# Designing a Minibinder for a Parvibaculum Substrate-Binding Protein

The target is an ABC transporter substrate-binding protein from Parvibaculum, and the sequence used here may be one domain of it.

Target sequence: MRFGRWFWALWAVPAMVFWAATPAAAHPHVWIDMKVGIVTNADRQLEALRIHWTFDEFYSAFALDGIKKDENGHYPQKVLDELAQVNLTNLKEVDFFTEITANGKKLALAAAKDPESSWNEKQGRLTLTFTLPLKTPHAAPVQFRIYDPSYYISIDYPEKGRGIEFLNGPHRDCKISVVTPDVENVWLNLPEAAFTGNNATVGQGFGAHFASTATLACKKG

Starting binder sequence: MRLDRYRRVHVYYADSEDDFLRFRPEHPDEGRGLLIVVDGDDYRVYPLSDDGELVSQEFDSEDDLDRFLDNLFFLFPPDDDTDVYVFIVDR

This is the structural model for those sequences.
Amino acid sequence: MRFGRWFWALWAVPAMVFWAATPAAAHPHVWIDMKVGIVTNADRQLEALRIHWTFDEFYSAFALDGIKKDENGHYPQKVLDELAQVNLTNLKEVDFFTEITANGKKLALAAAKDPESSWNEKQGRLTLTFTLPLKTPHAAPVQFRIYDPSYYISIDYPEKGRGIEFLNGPHRDCKISVVTPDVENVWLNLPEAAFTGNNATVGQGFGAHFASTATLACKKG
Amino acid sequence: MRLDRYRRVHVYYADSEDDFLRFRPEHPDEGRGLLIVVDGDDYRVYPLSDDGELVSQEFDSEDDLDRFLDNLFFLFPPDDDTDVYVFIVDR
């Protein structure tokens, strides 16, 4: 009881410190390992991405907290399916962190579909998988980036960019290339705003500096 | 710390971090549970789980903690049965 009154005083002090905040604190607290499947139509146009996100151990544990496993250590698939539906609903508000472009122009996305979640007991990690179609399929070349603009969530291809493959549809004379920024070089070349305390400017578009760019290119047939 | 967004918040005070291990609530319900440990300027967050797995990150400020919780709840929203426990270490 001797410290209850002092607790309220401590809350006032931290608030004043944030008025001098530094951009150096802007780093990810959430990690997602990503794989992407390319879906093409009969004309080798990009039709959809099949996105796989494996959440870090903390997010995975929280997502399934309070859910009882069966006697074999498995979560009920119905529960995992319901969680995947909630994830898609909420991720729609941020366009699933996905930008797809062609000729420097952003392509419109259609409604995400076929959500699926799975649990890896050995790793303690949850994977969300879903299909993200283009509103209109588009001929190559097409680029895509999947990233959190605030860089609070790090979304990476953990196998040095080898997490993208052709999933469905014809891809004769097509290839996928990935350019991944060197994180150390990104930090060395950050805009002055990242060091002058303009968190709103740093947060908006900041994550783009860390984003991998995937390119689908096809030879004309 | 933005506790007004939760329906079920429980606050405990202790002399040391070790006390939270003795007072950590049993998590008997099906809902999500969250434990926040505050020790000076250090914040830690744990999910309350019957699985016994303890996974946490540490934060150096209340604002970093609040941003973490905002992103966590964006992906995995709390419901009316979510219990938030705040364990304050007074050194």
């Amino acid at each position: 009881m001797r410290f209850g009154r002092w607790f309220w005083a401590l809350w006032a002090v931290p608030a004043m410190v944030f008025w001098a905040a530094t951009p150096a604190a802007a780093h990810p607290h959430v990690w997602i390992d990503m794989k992407v499947g390319i879906v093409t139509n009969a004309d080798r146009q990009l039709e959809a991405l099949r996105i796989h996100w494996t959440f870090d151990e903390f997010y995975s544990a929280f997502a399934l907290d309070g859910i009882k496993k069966d006697e074999n250590g498995h979560y009920p698939q119905k529960v995992l399916d319901e969680l995947a539906q909630v994830n898609l609903t909420n991720l729609k508000e941020v366009d699933f962190f996905t930008e797809i472009t062609a000729n420097g122009k952003k392509l419109a996305l259609a409604a995400a579909k076929d959500p699926e979640s799975s649990w890896n007991e050995k790793q303690g990690r949850l994977t969300l998988t879903f299909t993200l179609p283009l509103k209109t399929p588009h001929a190559a070349p097409v680029q895509f980036r999947i990233y959190d603009p605030s860089y609070y969530i790090s979304i990476d291809y953990p196998e040095k960019g080898r997490g993208i493959e052709f999933l469905n549809g014809p891809h004769r004379d097509c290839k996928i290339s990935v350019v991944t920024p060197d994180v150390e070089n990104v930090w060395l070349n950050l805009p002055e705003a990242a060091f002058t305390g303009n968190n709103a400017t740093v947060g908006q578009g900041f994550g783009a500096h860390f984003a991998s760019t995937a390119t689908l290119a096809c030879k004309k047939g | 710390m933005r506790l007004d967004r939760y329906r079920r918040v429980h606050v405990y005070y202790a002399d040391s971090e070790d006390d939270f291990l003795r007072f950590r609530p049993e998590h008997p319900d099906e809902g999500r549970g969250l434990l926040i440990v505050v020790d000076g300027d250090d914040y830690r967050v744990y999910p309350l789980s019957d699985d016994g797995e303890l996974v946490s990150q540490e934060f150096d400020s209340e604002d970093d903690l609040d941003r973490f919780l905002d992103n966590l709840f964006f992906l995995f929203p709390p419901d009316d049965d979510t219990d938030v426990y705040v364990f304050i270490v007074d050194r």

Every structure and every binding outcome below was computed, not measured, so each should be read as a prediction.

## Strand 3 of the binder

Trial 1 was P47I, in the middle of the binder's strand 3. Its predicted effect on binding was positive. P47 had already packed against target F58, A61 and F62. I47 kept all three and added contact with target D65, while nearby D50 on the binder gained a salt bridge with target K69. A likely reason is that isoleucine offers more greasy surface to a largely hydrophobic patch. P47I joined the baseline.

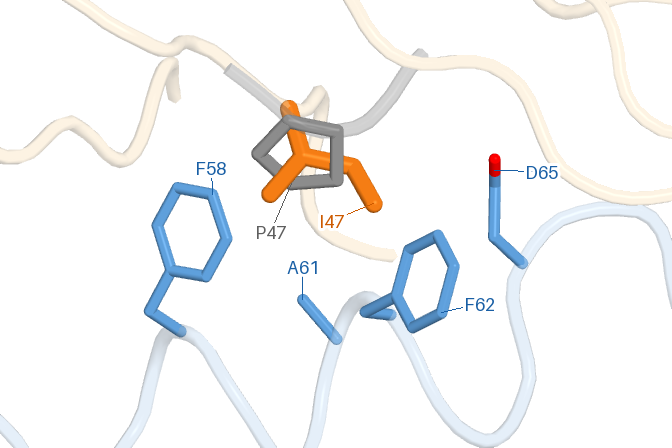
P47I, with the old side chain in gray, the new one in orange and target residues F58, A61, F62 and D65 in blue; the old binder is laid onto the new pose. These views use one predicted model apiece and draw its polar contacts as dashes; some don't hold up in repeat predictions, and the text doesn't count them.

## The end of helix 2 and the loop after it

Trial 2 combined D70R/N71P/F76Y. Where these mutations were made, the binder's predicted affinity slipped badly. In the baseline, D70 made no steady contact with the target. N71 packed on target Y152, and its backbone hydrogen bonded to target Y59. F76, in the loop after the helix, sat among target F55, Y59, F62, A63, L83 and L126. The model of the variant was too uncertain to show what replaced those contacts. Proline tends to disrupt helices, so N71P is a plausible culprit, but the trial can't separate it from the other two. The baseline stayed as it was.

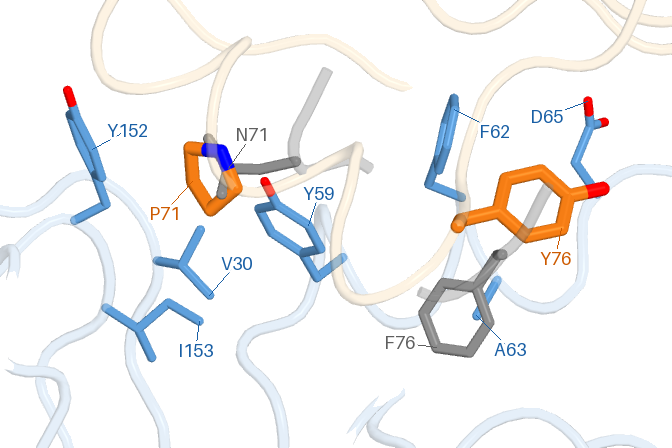
F76Y and N71P, with target residues V30, Y59, F62, A63, D65, Y152 and I153.

Trial 3 took F76A alone. The change was predicted to leave the binder's hold on the target looser. A76 still touched target Y59, F62 and A63 but no longer reached F55, L83 or L126. Binder R32 also lost its side-chain hydrogen bonds to the backbone of target F62 and A63. The simplest inference is that alanine was too small to fill the phenylalanine's place in this version of the binder. The mutation was not kept.

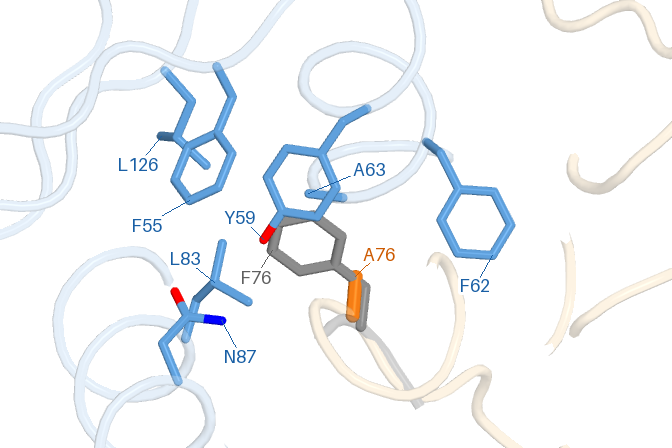
F76A, with target residues F55, Y59, F62, A63, L83, N87 and L126.

## The packed face of helix 2

Trial 4 was G31N/S56T/F68I. Its predicted effect on binding came out as strongly unfavorable. F68 had packed on target H29, F58, Y59 and Y152, with its backbone hydrogen bonded to Y152. G31 shared a backbone hydrogen bond with target G66, and S56 made only slight contact with target F58. The variant's model was not reliable enough to read new contacts from. Isoleucine lacks the aromatic ring that F68 offered to this ring-rich patch, which may have mattered, though the three mutations were never separated. The baseline was unchanged.

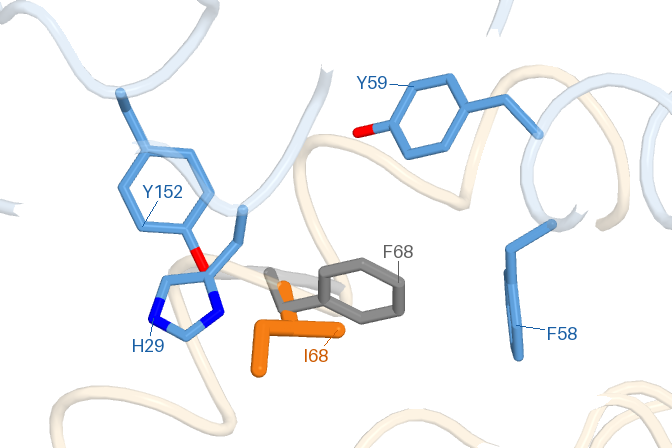
F68I, laid onto the earlier design's pose, with target residues H29, F58, Y59 and Y152.

Trial 5 made three hydrophobic swaps, V45L/L72F/L75F. The predicted effect on binding was strongly negative. V45, on strand 3, had packed on target F58. L72 had covered target Y59 and F62, and L75 had covered F55, Y59 and L91. The backbones of L72 and L75 also hydrogen bonded to target Y59 and N87. Again, no trustworthy bound arrangement emerged for the variant. All three new side chains are larger, so crowding is a reasonable guess, but not one that can be pinned to a single position. None was carried forward.

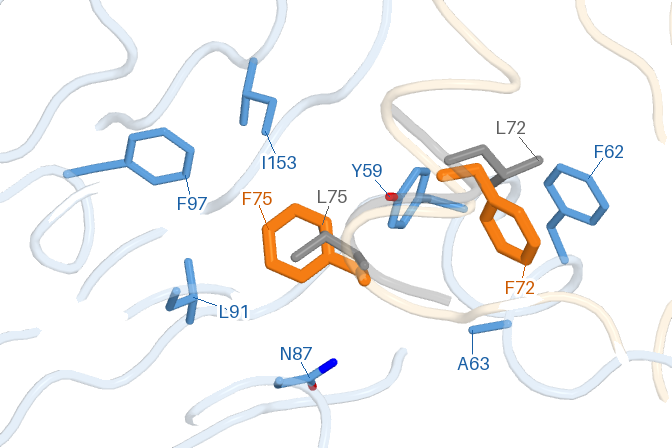
L75F and L72F, with target residues Y59, F62, A63, N87, L91, F97 and I153.

## From the loops to the far side of helix 2

Trial 6 was G31H/D50I/F74L. Where these were made, predicted affinity fell sharply. H31 lost the backbone hydrogen bond to target G66 and only grazed D65 and G66. I50 gave up the salt bridge with target K69 for a slight touch on Y75. L74 kept its backbone hydrogen bond to target N90 but traded packing on L91 and V94 for F97. The clearest chemical loss is at 50, where isoleucine has no charge to offer the lysine, though its share of the result is unknown. The baseline held.

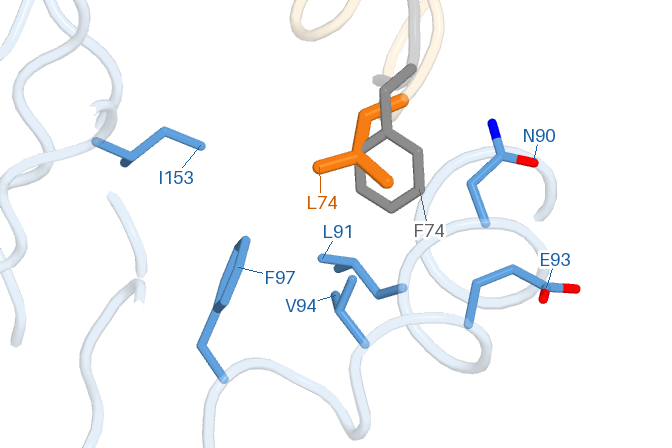
F74L, with target residues N90, L91, E93, V94, F97 and I153.

Trial 7 was E30M/F73H/F76L. The predicted change in the binder's hold was toward much looser. F73 had packed on target F62, whereas H73 made only light contact with N90 and E93. L76 kept Y59, F62, A63 and L83 but lost F55 and L126. Position 30 had little contact before and none steady after. Histidine is more polar than phenylalanine and may suit the greasy F62 less well. The whole binder also shifted in the model, so no single mutation can be blamed. The baseline stayed put.

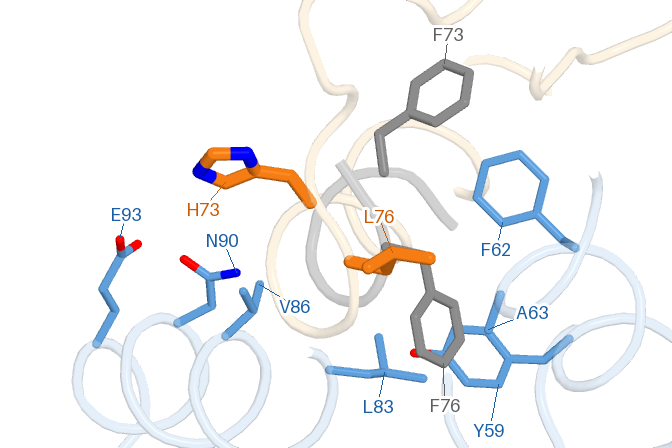
F76L and F73H, with target residues Y59, F62, A63, L83, V86, N90 and E93.

Trial 8 was H27Y/I47A/N71F, with the first change at the binder's own residue 27. Its predicted effect on binding was listed as unfavorable. Position 27 made no steady contact either way. A47 kept target F58, A61 and F62 but lost D65. F71 kept the backbone hydrogen bond to target Y59 while its side chain moved from Y152 to I153. Reduced bulk at 47 is a likely contributor, in line with trial 1, but the three mutations came together. None was kept.

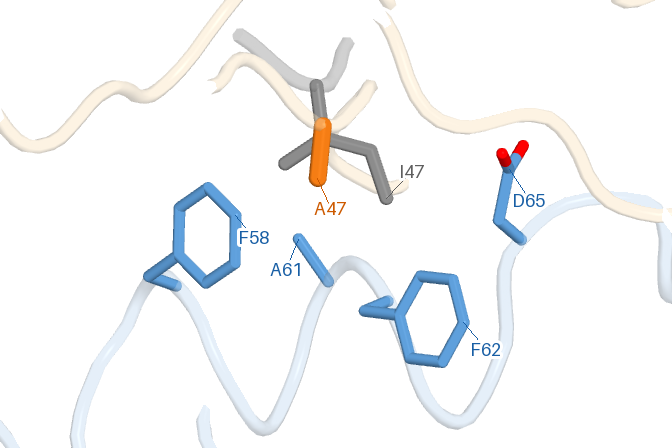
I47A, with target residues F58, A61, F62 and D65.

## Strand 4 and its charged neighbor

Trial 9 was Y12F/D29E/Q57R. The predicted effect on binding was positive. Binder positions 12 and 29 made no steady contact before or after. Q57, on strand 4, had packed on target F58, with its side chain hydrogen bonded to the backbone of target H29. R57 kept F58, added W31 and formed a salt bridge with target D56. That pairing of opposite charges is the most visible gain, even though binder R32 lost its hydrogen bonds to target F62 and A63. All three mutations entered the baseline.

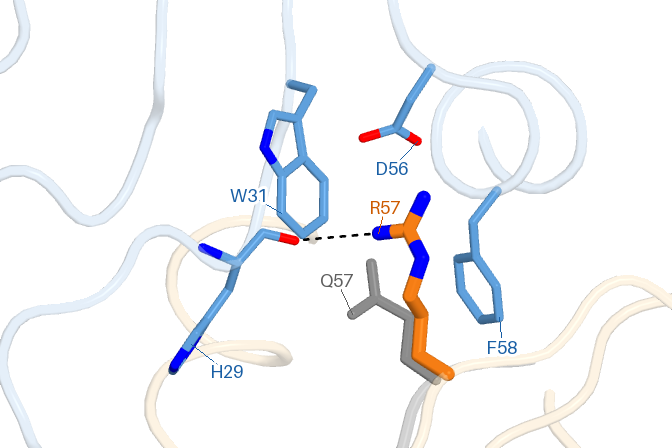
Q57R, with target residues H29, W31, D56 and F58.

## Helix 2 beside Y152, and position 76

Trial 10 was R7D/R67D/F76A. With these in place, the binder's predicted affinity climbed. Position 7 touched nothing on the target. D67 kept the arginine's hydrogen bond and packing with target Y152. A76 again lost F55, L83 and L126, as it had in trial 3, where the same mutation alone was predicted to hurt. This time binder R24 gained a salt bridge with target D65, and R32 regained its hydrogen bond to the backbone of F62. Those gains may have offset the smaller side chain, but the contacts don't settle which mutation helped. All three were carried forward.

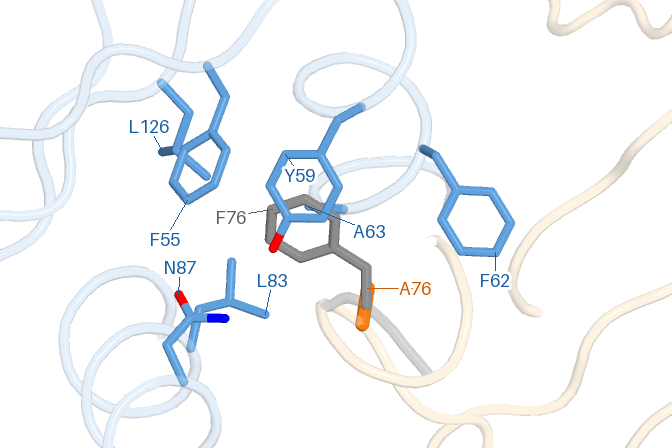
F76A, with target residues F55, Y59, F62, A63, L83, N87 and L126.

## The edges of the sheet

Trial 11 was D90E, on strand 5. The binder's hold was predicted to be neither tighter nor looser. Neither side chain made steady contact with the target, and both carry the same charge, so a flat result makes sense. The baseline kept D90.

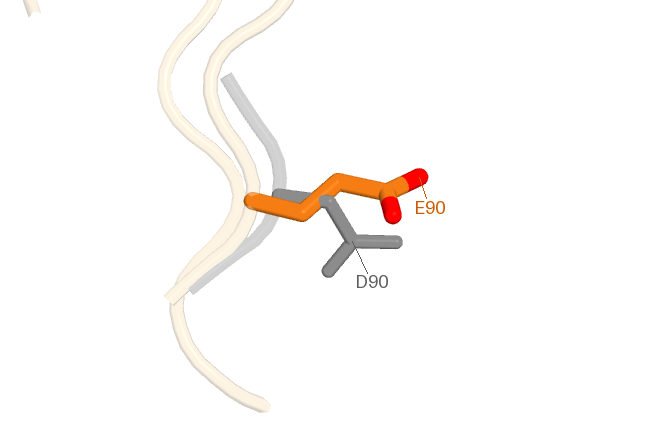
D90E, with no target residue close enough to be drawn.

Trial 12 was S49D, on strand 3. Its predicted effect on binding was null. Both serine and aspartate only brushed target A61, while neighboring D50 picked up contact with target W119. Position 49 probably sits too lightly against the target for this swap to matter much. The baseline kept S49.

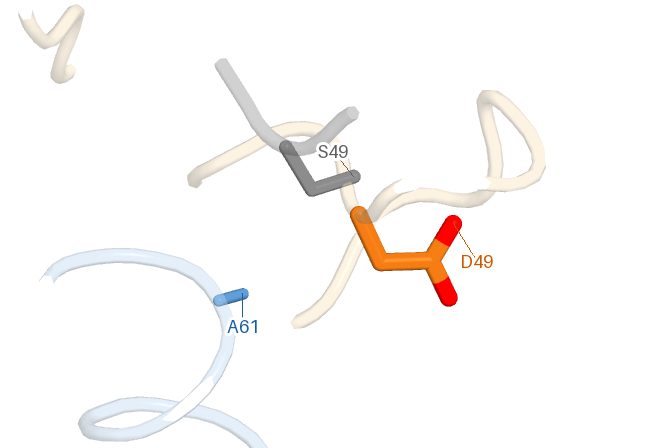
S49D, with target residue A61.

## Strand 4 and position 76 together

Trial 13 was S56N/R57K/A76G. The predicted effect on binding was negative. N56, like S56, made only slight contact with target F58. K57 still packed on F58 and gained a hydrogen bond to the backbone of H29, but lost W31 and the salt bridge with D56. G76 lost the packing on target Y59, F62 and A63, though its backbone hydrogen bonded to Y59. Losing the D56 salt bridge is a plausible cost, but 76 changed too, so the blame can't be assigned. The baseline was retained.

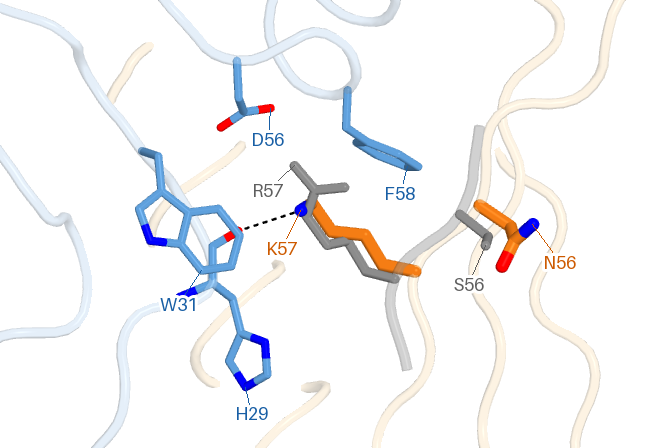
R57K and S56N, with target residues H29, W31, D56 and F58.

## Helix 2 against H29, V30, Y152 and I153

Trial 14 was N71T alone. Where it was made, the binder's predicted affinity climbed. N71 had packed only on target Y152, while T71 packed on H29, V30, Y152 and I153. Threonine is compact and carries both a methyl and a hydroxyl group, which may suit this mix of greasy and polar neighbors. Elsewhere, binder D50 gained a hydrogen bond to target Y75, and D67 came into contact with H29. N71T joined the baseline.

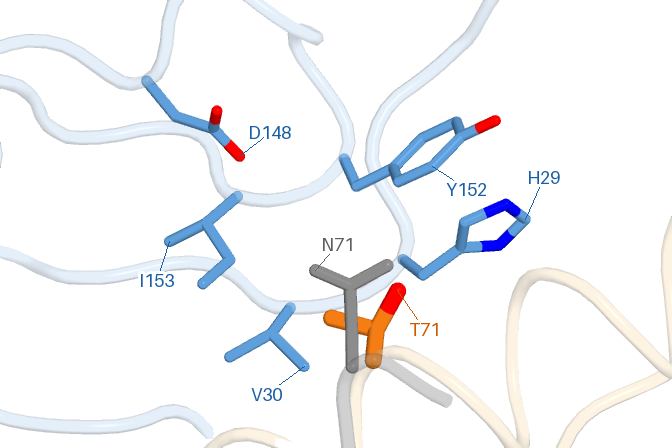
N71T, with target residues H29, V30, D148, Y152 and I153.

Trial 15 was D64A/F73Y/F74L. The binder's hold on the target was predicted to become much looser. A64 lost the hydrogen bond that D64 had made to target H27. Y73 left F62 for a faint touch on N90. L74 lost both its backbone hydrogen bond to N90 and its packing on L91. Trading a plain ring for a more polar one at 73 may have cost some greasy contact, but the binder also shifted in the model, and the R24 salt bridge with D65 disappeared. The baseline stood.

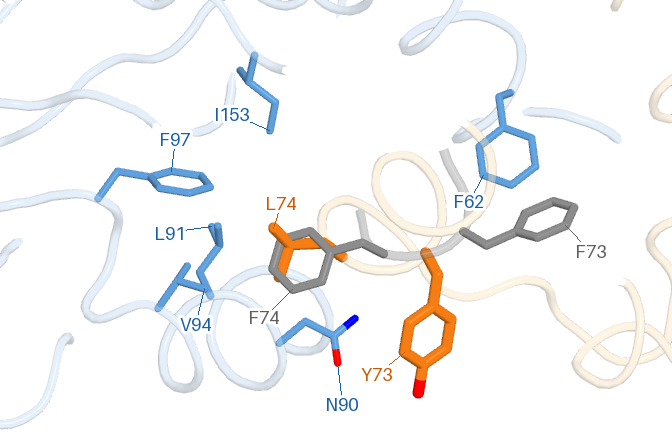
F74L and F73Y, with target residues F62, N90, L91, V94, F97 and I153.

## The complete design

The overall best was the design from trial 14, predicted to bind far better than the start. It carries R7D, Y12F, D29E, P47I, Q57R, R67D, N71T and F76A.

Final binder sequence: MRLDRYDRVHVFYADSEDDFLRFRPEHPEEGRGLLIVVDGDDYRVYILSDDGELVSREFDSEDDLDDFLDTLFFLAPPDDDTDVYVFIVDR

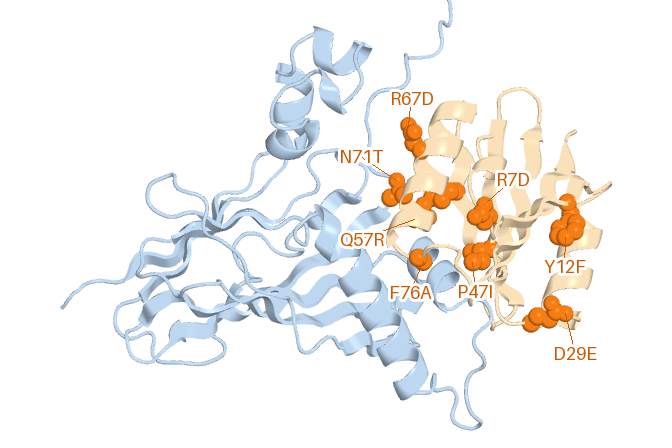
The whole final complex, with the target in pale blue, the binder in pale orange and the side chains that differ from the start as orange spheres.

## What this target wants from a binder

The predictions favor a greasy core framed by a few well-placed charges. Target F58, Y59 and F62 form its center, met by binder positions 45, 47, 68, 72, 73 and 75. Position 47 favors a bulky aliphatic side chain: isoleucine helped on its own. Phenylalanine at 68, 73 and 74 and leucine at 72 and 75 look worth keeping, since every trial that replaced them fared far worse, though always alongside other mutations.

At the rim, the models favor arginine at 57, facing target D56, and an acid at 50, facing K69. Arginine at 24 can pair with D65. Position 71 favors compact threonine, the only change there tested alone.

Position 76 depends on context. Alanine was predicted to hurt alone but was part of a later gain, while tyrosine, leucine and glycine appeared only in combinations that lost. What the predictions advise against is proline within helix 2, extra bulk in the packed core and the loss of charges that already have partners, all with the caution that these changes were tested only in groups.